Client: Which surface of the target does the binder cover? The target is a bacterial PemK-like protein, and the binder is a nanobody.

Target sequence: MTISQSQRRPALVIATLEGDDVILCQITSKTIKDNYSISIDDRDFETGSLKQPSNIRPNRLFTADSHIILYRIGNLTKIKINAIIGKVIEIIRK

Starting nanobody: QVQLQESGGGLVQAGGSLRLSCAASGNTYGFDSIGWYRQAPGKEREFVAAIYSLGSTEYADSVKGRFTISRDNAKNTVYLQMNSLKPEDTAVYYCASLDYNYWGQGTQVTVSS

Predicted starting complex, target first:
Amino acid sequence: MTISQSQRRPALVIATLEGDDVILCQITSKTIKDNYSISIDDRDFETGSLKQPSNIRPNRLFTADSHIILYRIGNLTKIKINAIIGKVIEIIRK
Amino acid sequence: QVQLQESGGGLVQAGGSLRLSCAASGNTYGFDSIGWYRQAPGKEREFVAAIYSLGSTEYADSVKGRFTISRDNAKNTVYLQMNSLKPEDTAVYYCASLDYNYWGQGTQVTVSS
């Protein structure tokens, strides 16, 4: 699972699909007032970094063509990846 | 910022039980999803159990059926009930906010054979 730059905003690549499609999770540096947001900062990266602390939004998933991805920013730690996946699964099964 | 404090560790014989507590102090904003991790000497920190904001739980395969994670919202505390303990459960146990990067200092659990 990687954070990649798409257009003008970073996003988390949760999964790759057959063909050229990916499932993405929104990332924002804005303060989020909901029960779903997971914060990330430099401590959550195995490789790479973000310019500023940000929030992953497990409730904002979307599918897109991988061509919108400009480059990879970095890779999250296994601990953070598992936390994000667990929250996504919890939301979906609710 | 939430601050997390583990307690309840100690020395126990194999087959015994312990209950760990993860208490939140200060701002409880980051206490919605809590995970337990453990680290034995010379090993990487590994996932043990998690309780998520909507109440669902997750367990590592090695502890399923023996460990139970629970939450008491009135006390801002998450518990890890550890039953049927084995020597391989010996480690420092950490609780962490899964939504934020807040970690406790850890509590030692030692299981003697």
């Amino acid at each position: 699972m990687t954070i990649s730059q798409s257009q003008r905003r970073p996003a988390l690549v949760i999964a790759t699909l057959e063909g050229d499609d990916v499932i993405l999770c929104q990332i924002t540096s804005k303060t989020i007032k909901d029960n779903y947001s997971i914060s990330i900062d430099d401590r959550d990266f195995e490789t790479g970094s973000l310019k500023q602390p940000s929030n992953i939004r497990p409730n904002r998933l979307f599918t897109a063509d991988s061509h919108i991805i400009l480059y990879r920013i970095g890779n999250l730690t296994k601990i953070k990846i598992n936390a994000i996946i667990g929250k996504v699964i919890e939301i979906i099964r609710k | 910022q939430v601050q997390l404090q583990e307690s309840g560790g100690g020395l126990v014989q194999a087959g015994g039980s312990l209950r760990l507590s993860c208490a939140a102090s200060g701002n409880t904003y980051g206490f919605d999803s809590i995970g337990w991790y453990r680290q034995a000497p010379g090993k990487e920190r590994e996932f043990v159990a998690a309780i998520y904001s909507l109440g669902s739980t997750e367990y590592a395969d090695s502890v399923k059926g023996r460990f139970t994670i629970s939450r008491d919202n009135a006390k801002n505390t998450v518990y890890l009930q550890m039953n049927s303990l084995k020597p391989e459960d010996t480690a420092v146990y950490y609780c962490a906010s899964l939504d934020y990067n807040y970690w406790g200092q850890g509590t030692q659990v030692t299981v003697s054979s």

Consultant: The modelled site spans a helix and a neighbouring stretch of loop, strand and helix. Every structure and binding effect here is computed, not measured. Numbering runs sequentially along each chain, without an antibody scheme. Each step edits the best design so far, called the reference, which at first is the starting nanobody.

Client: The first step changes CDR2, with S to H at position 53 and L to D at position 54. What's the predicted effect on binding?

Consultant: Negative. Neither the reference nor this variant has a reliable placement on the target, so contacts cannot explain the drop.

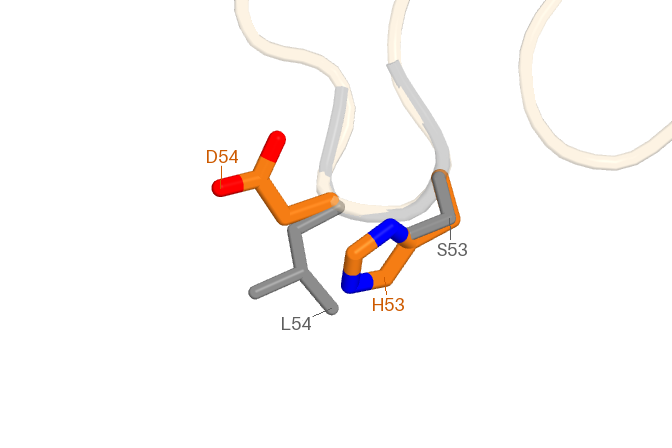
S to H at 53 and L to D at 54, with the old binder laid onto the new pose; close-ups show old side chains gray, new ones orange and target residues blue, though none is near enough here. Dashes in these pictures mark polar contacts in a single prediction; the description keeps to bonds found in a majority of the models.

Client: State whether Y to K at position 52 with L to W at position 54 is favourable or unfavourable.

Consultant: Unfavourable, by prediction. CDR2 gains a charge and a bulky ring, but the binder still has no settled position from which to read a cause.

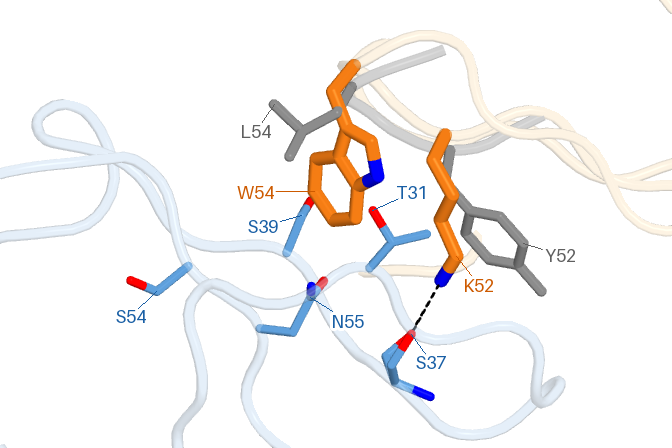
Y to K at 52 and L to W at 54 near target S37, S39 and N55, with the old binder laid onto the new pose.

Client: How does S to G at position 33, in CDR1, look for binding?

Consultant: Poor; modelled binding deteriorates. Glycine removes the side chain and can loosen a backbone, but the placement is too uncertain to say whether that matters.

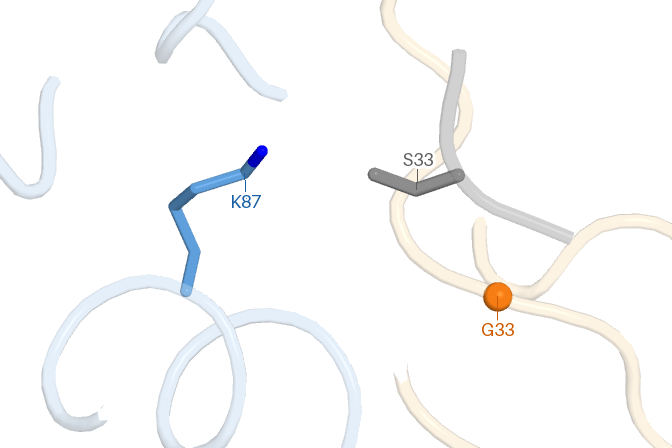
S to G at 33, with target K87.

Client: What's the effect of L to D at position 98, in CDR3?

Consultant: Negative, the prediction says. An acid replaces a hydrophobic side chain, with no trustworthy contacts before or after.

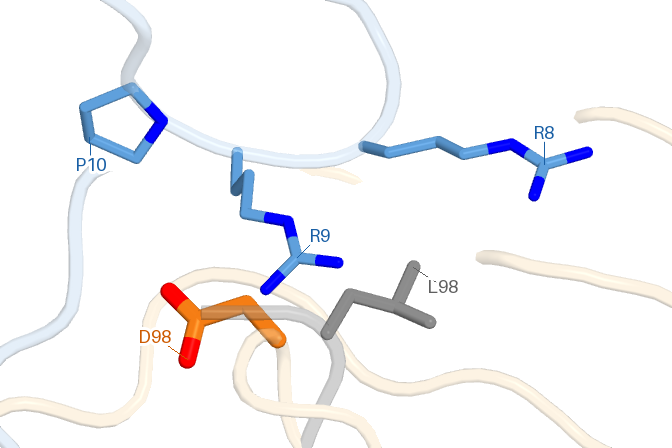
L to D at 98 near target R8, R9 and P10, with the old binder laid onto the new pose.

Client: Is L to V at position 98 with D to N at position 99 favourable or unfavourable?

Consultant: Unfavourable in the model. Shortening one CDR3 side chain and neutralising the next leaves the binding position unresolved.

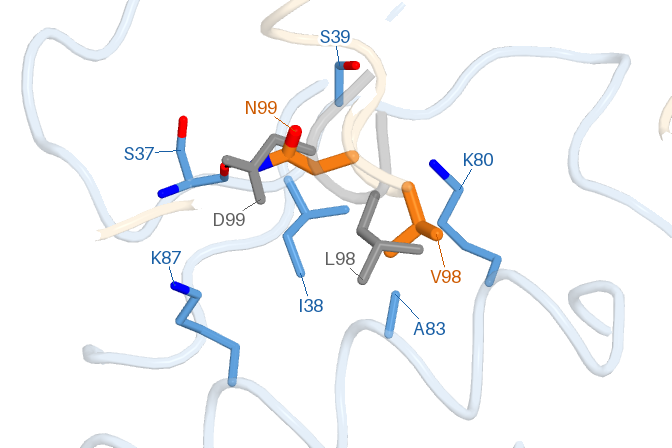
L to V at 98 and D to N at 99, with target I38, K80, A83 and K87.

Client: How does S to Y at position 53 with S to R at position 56 look?

Consultant: Poor; predicted binding declines. These larger CDR2 side chains bring no dependable interface to interpret, and the starting nanobody remains the reference.

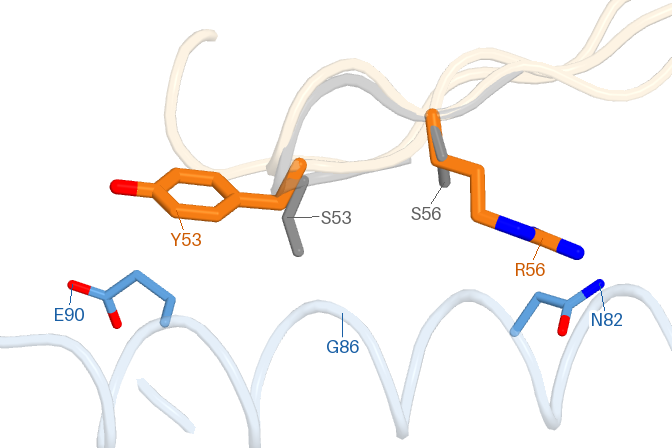
S to Y at 53 and S to R at 56 near target N82, G86 and E90, with the old binder laid onto the new pose.

Client: What's the effect of D to L at position 99?

Consultant: Positive, with a large predicted gain, and this becomes the reference. The binder now takes up a definite position. Its L99 nestles against target I38, A83 and the side of K87, and forms a backbone-to-backbone hydrogen bond with target S39. Leucine probably suits this largely nonpolar pocket between strand and helix, where aspartate would have to shed water with little in return.

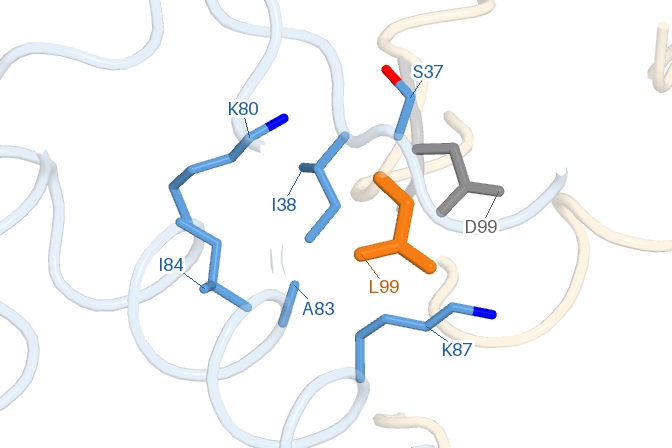
D to L at 99, with target I38, A83, I84 and K87.

Client: State whether Y to G at position 52 is favourable or unfavourable.

Consultant: Strongly unfavourable, as computed. The reference's Y52 lies against target N82 and A83, and with glycine the whole placement becomes unreliable. This edit comes alone, so it suggests that the ring's cover of the helix is a main support.

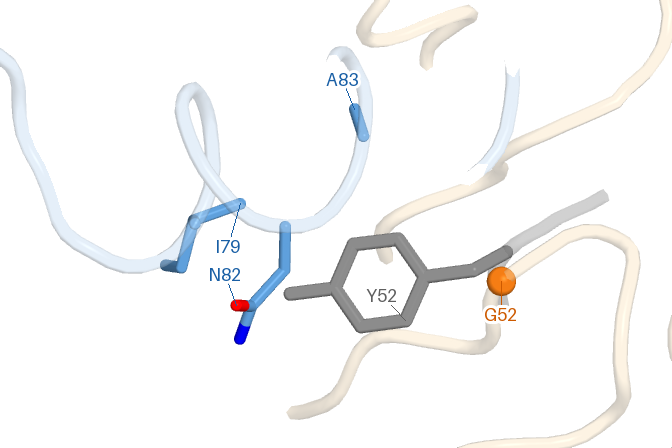
Y to G at 52, with target I79, N82 and A83.

Client: How does S to F at position 33 with Y to W at position 52 look?

Consultant: Very poor; modelled binding falls sharply. Binder S33 only grazes target A83, which Y52 also covers, and the variant has no clear placement. Enlarging both may crowd that spot, though neither edit can be blamed separately.

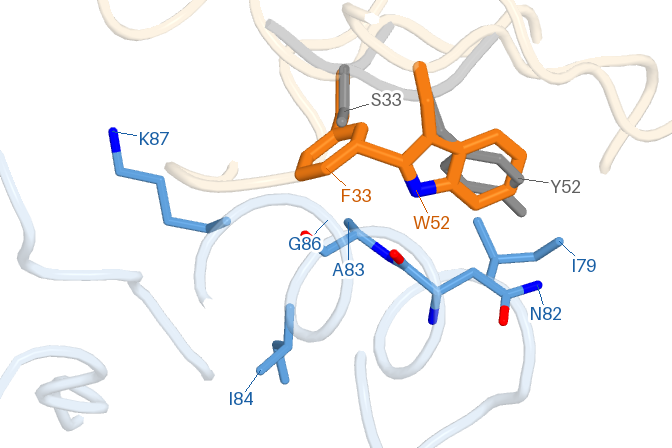
S to F at 33 and Y to W at 52 near target N82 and A83, with the variant laid onto the earlier design's pose.

Client: What's the effect of Y to W at position 52 with S to L at position 53?

Consultant: Negative, and heavily so in the prediction. In the reference, S53 brushes target G86, K87 and E90, next to Y52's patch. The variant loses its defined position. Tryptophan is common to this step and the previous one, so it may be too large, but it never appears alone.

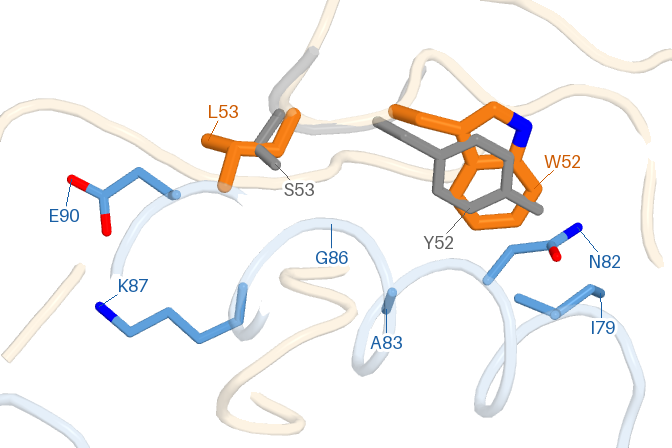
Y to W at 52 and S to L at 53, with target N82, A83, G86 and E90.

Client: Is S to V at position 53 with L to Y at position 99 favourable or unfavourable?

Consultant: Very unfavourable, by prediction. Neither the light contact at 53 nor leucine's fit against target I38, A83 and K87 gives way to anything reliable. Tyrosine may be too long and polar for that pocket, although the paired edits leave this an inference.

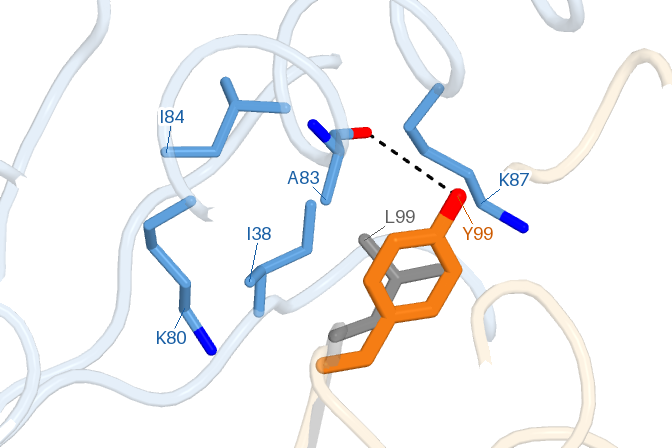
L to Y at 99, one of the two edits, with target I38, A83 and K87.

Client: How does S to D at position 33 with Y to F at position 52 look?

Consultant: Unremarkable, with predicted binding about unchanged, so the reference stays. Binder D33 sits more firmly against target A83 than serine does, and F52 keeps N82 and A83 while reaching I79. Meanwhile, binder D32 loses its salt bridge with target K87, and binder E58 its hydrogen bond to N82. Gains and losses may cancel, and the tyrosine hydroxyl seems dispensable in this pairing.

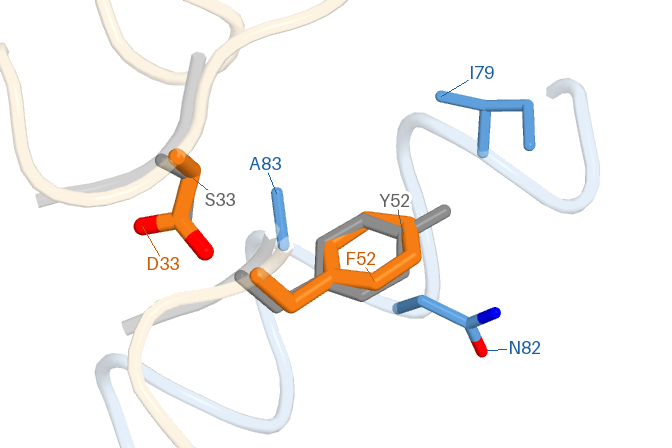
S to D at 33 and Y to F at 52, with target I79, N82 and A83.

Client: What's the effect of Y to T at position 29, in CDR1, with E to W at position 58, in CDR2?

Consultant: Negative, with a large computed loss. The reference's Y29 rests on target N35. Its E58 lies along target K78 and I79, forming a salt bridge with K78 and a hydrogen bond to N82. The variant cannot be placed with confidence. Tryptophan cannot pair with lysine's charge as glutamate does, a plausible cause, though the edit at 29 may contribute.

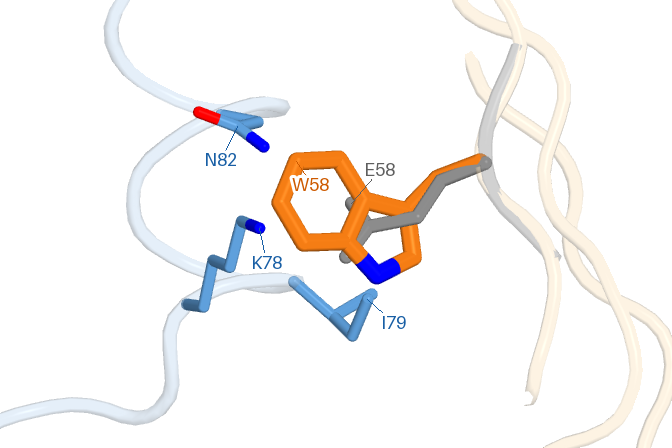
E to W at 58, one of the two edits, near target K78, I79 and N82, with the variant laid onto the earlier design's pose.

Client: State whether Y to E at position 52 with L to I at position 98 is favourable or unfavourable.

Consultant: Unfavourable in the model. Binder E52 only skims target N82, A83 and G86. I98 keeps leucine's contact with target I79 and backbone hydrogen bond to K80, and adds packing against K80 and A83. Nearby, binder L99 gains contacts with target K80 and I84 but loses its backbone bond with S39, while binder N101 loses its bond to D41. The missing ring and shifted CDR3 may outweigh the additions.

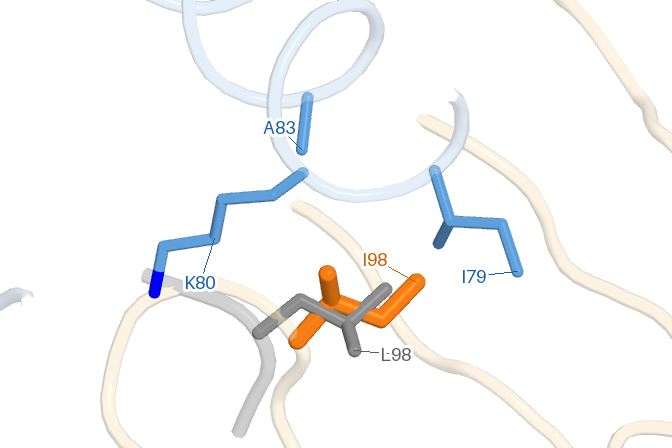
L to I at 98, one of the two edits, with target I79, K80 and A83.

Client: How does S to Q at position 33 with Y to F at position 100, in CDR3, look?

Consultant: Very poor; predicted binding deteriorates steeply and the placement becomes uncertain. In the reference, S33 just reaches target A83, and Y100 lightly meets target N35, S37 and S39. Such faint contacts do not explain so large a loss.

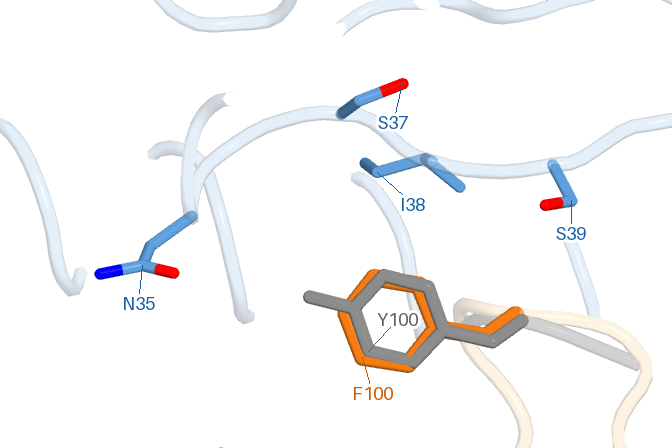
Y to F at 100, one of the two edits, with target N35, S37 and S39.

Client: What's the effect of F to N at position 31, in CDR1, with L to Q at position 54?

Consultant: Positive, as predicted, and both edits enter the reference. Binder F31 has no steady contact, whereas N31 grazes target E90. Q54 keeps leucine's contact with target I89 and adds G86, and binder S53 gains a hydrogen bond to K87's backbone. Binder D32 loses its salt bridge with K87, but also its unfavourable closeness to E90. CDR2 may sit better along the helix, though the credit cannot be divided.

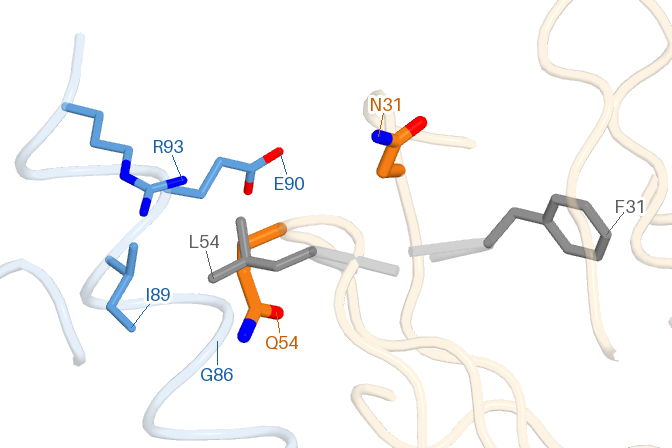
F to N at 31 and L to Q at 54, with target G86, I89 and E90.

Client: Is I to V at position 34, in CDR1, with S to V at position 53 favourable or unfavourable?

Consultant: Favourable in the prediction, and both are carried forward. Binder V53 trades serine's hydrogen bonds to the backbone of target G86 and K87 for close packing against G86, K87 and E90. Glycine leaves the helix surface exposed, which may suit a compact nonpolar group. Position 34 has no steady contact either way, but could act indirectly, and binder Y29 leaves target N35. Valine's success here also points to the tyrosine at 99 as the trouble in their earlier pairing.

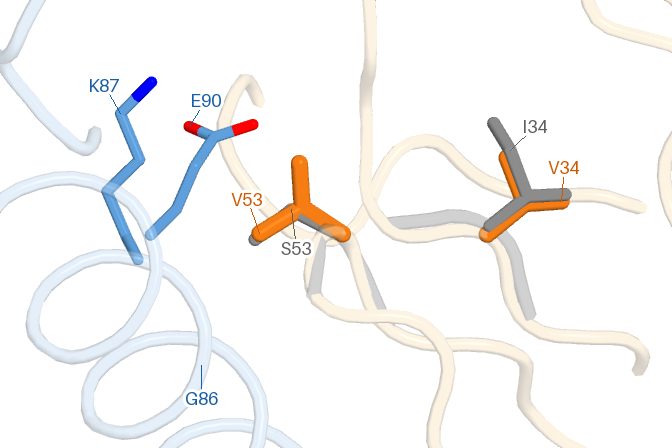
I to V at 34 and S to V at 53, with target G86, K87 and E90.

Client: How does N to D at position 31 with Y to L at position 52 look?

Consultant: Very poor; modelled binding drops a long way. Binder D31 puts a negative charge beside target E90, where asparagine is neutral. L52 still meets target N82 and A83, but binder Q54 loses I89. Charge repulsion and the loss of the flat ring are both plausible causes.

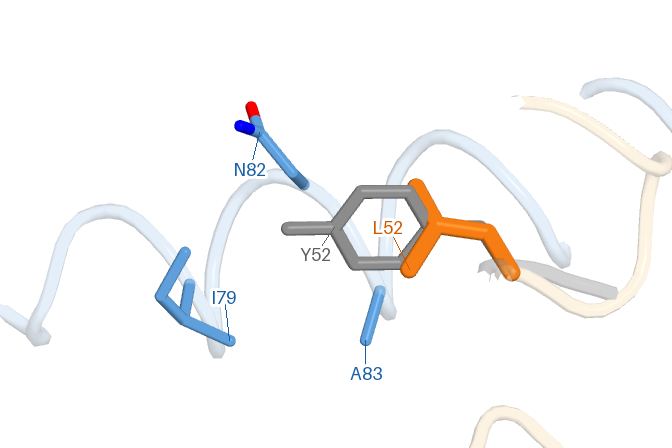
Y to L at 52, one of the two edits, with target I79, N82 and A83.

Client: What's the effect of V to F at position 53?

Consultant: Negative, by a wide predicted margin. Binder F53 keeps only target E90, giving up G86 and K87, and its neighbour Q54 loses G86 and I89. New contacts from binder S33, Y52 and E58 do not compensate. The ring probably pushes this end of CDR2 off the helix.

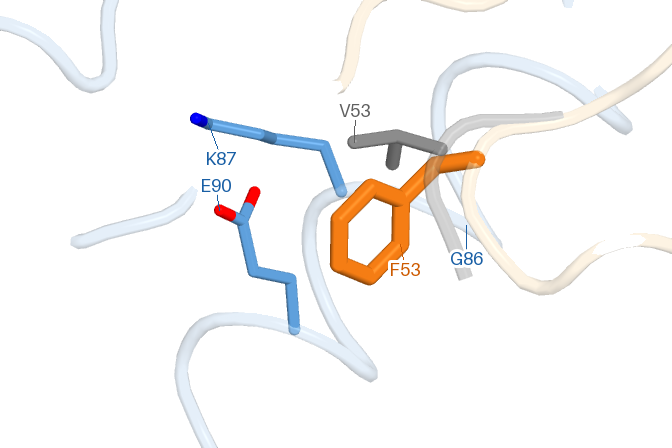
V to F at 53, with target G86, K87 and E90.

Client: Which design is best overall?

Consultant: The standing reference, with F to N at position 31, I to V at position 34, S to V at position 53, L to Q at position 54 and D to L at position 99. It is predicted to bind far better than the start, with moderate confidence in its interface.

Final nanobody: QVQLQESGGGLVQAGGSLRLSCAASGNTYGNDSVGWYRQAPGKEREFVAAIYVQGSTEYADSVKGRFTISRDNAKNTVYLQMNSLKPEDTAVYYCASLLYNYWGQGTQVTVSS

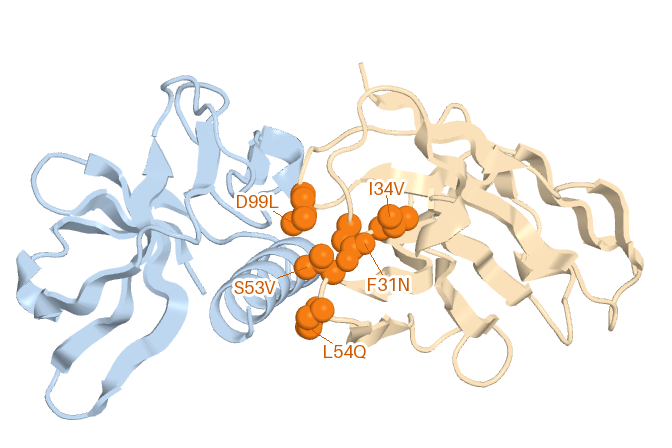
The whole final complex, with the target pale blue, the binder pale orange and side chains that differ from the start as orange spheres.

Client: So what does this target want from a binder?

Consultant: The predictions favour nonpolar cover of the helix, bordered by polar contacts. The clearest need is leucine at binder position 99, fitting against target I38, A83 and K87 while its backbone bonds with S39. Along the helix, they favour tyrosine or perhaps phenylalanine at 52 over N82 and A83, compact valine at 53 over G86, and glutamine at 54 reaching I89.

Binder F47, in the framework, and L98 cover target I79. At the edges, binder E58 pairs with target K78 and N82, and binder N101 hydrogen-bonds to D41, D44 and K80. F47 and N101 are never edited, so their importance rests on modelled contacts alone.

The predictions argue against aspartate at 99, glycine at 52 and phenylalanine at 53. With less certainty, because the edits come in pairs, they also discourage tryptophan or other non-aromatic residues at 52, tyrosine at 99, losing the acid at 58, and placing an acid at 31 beside target E90.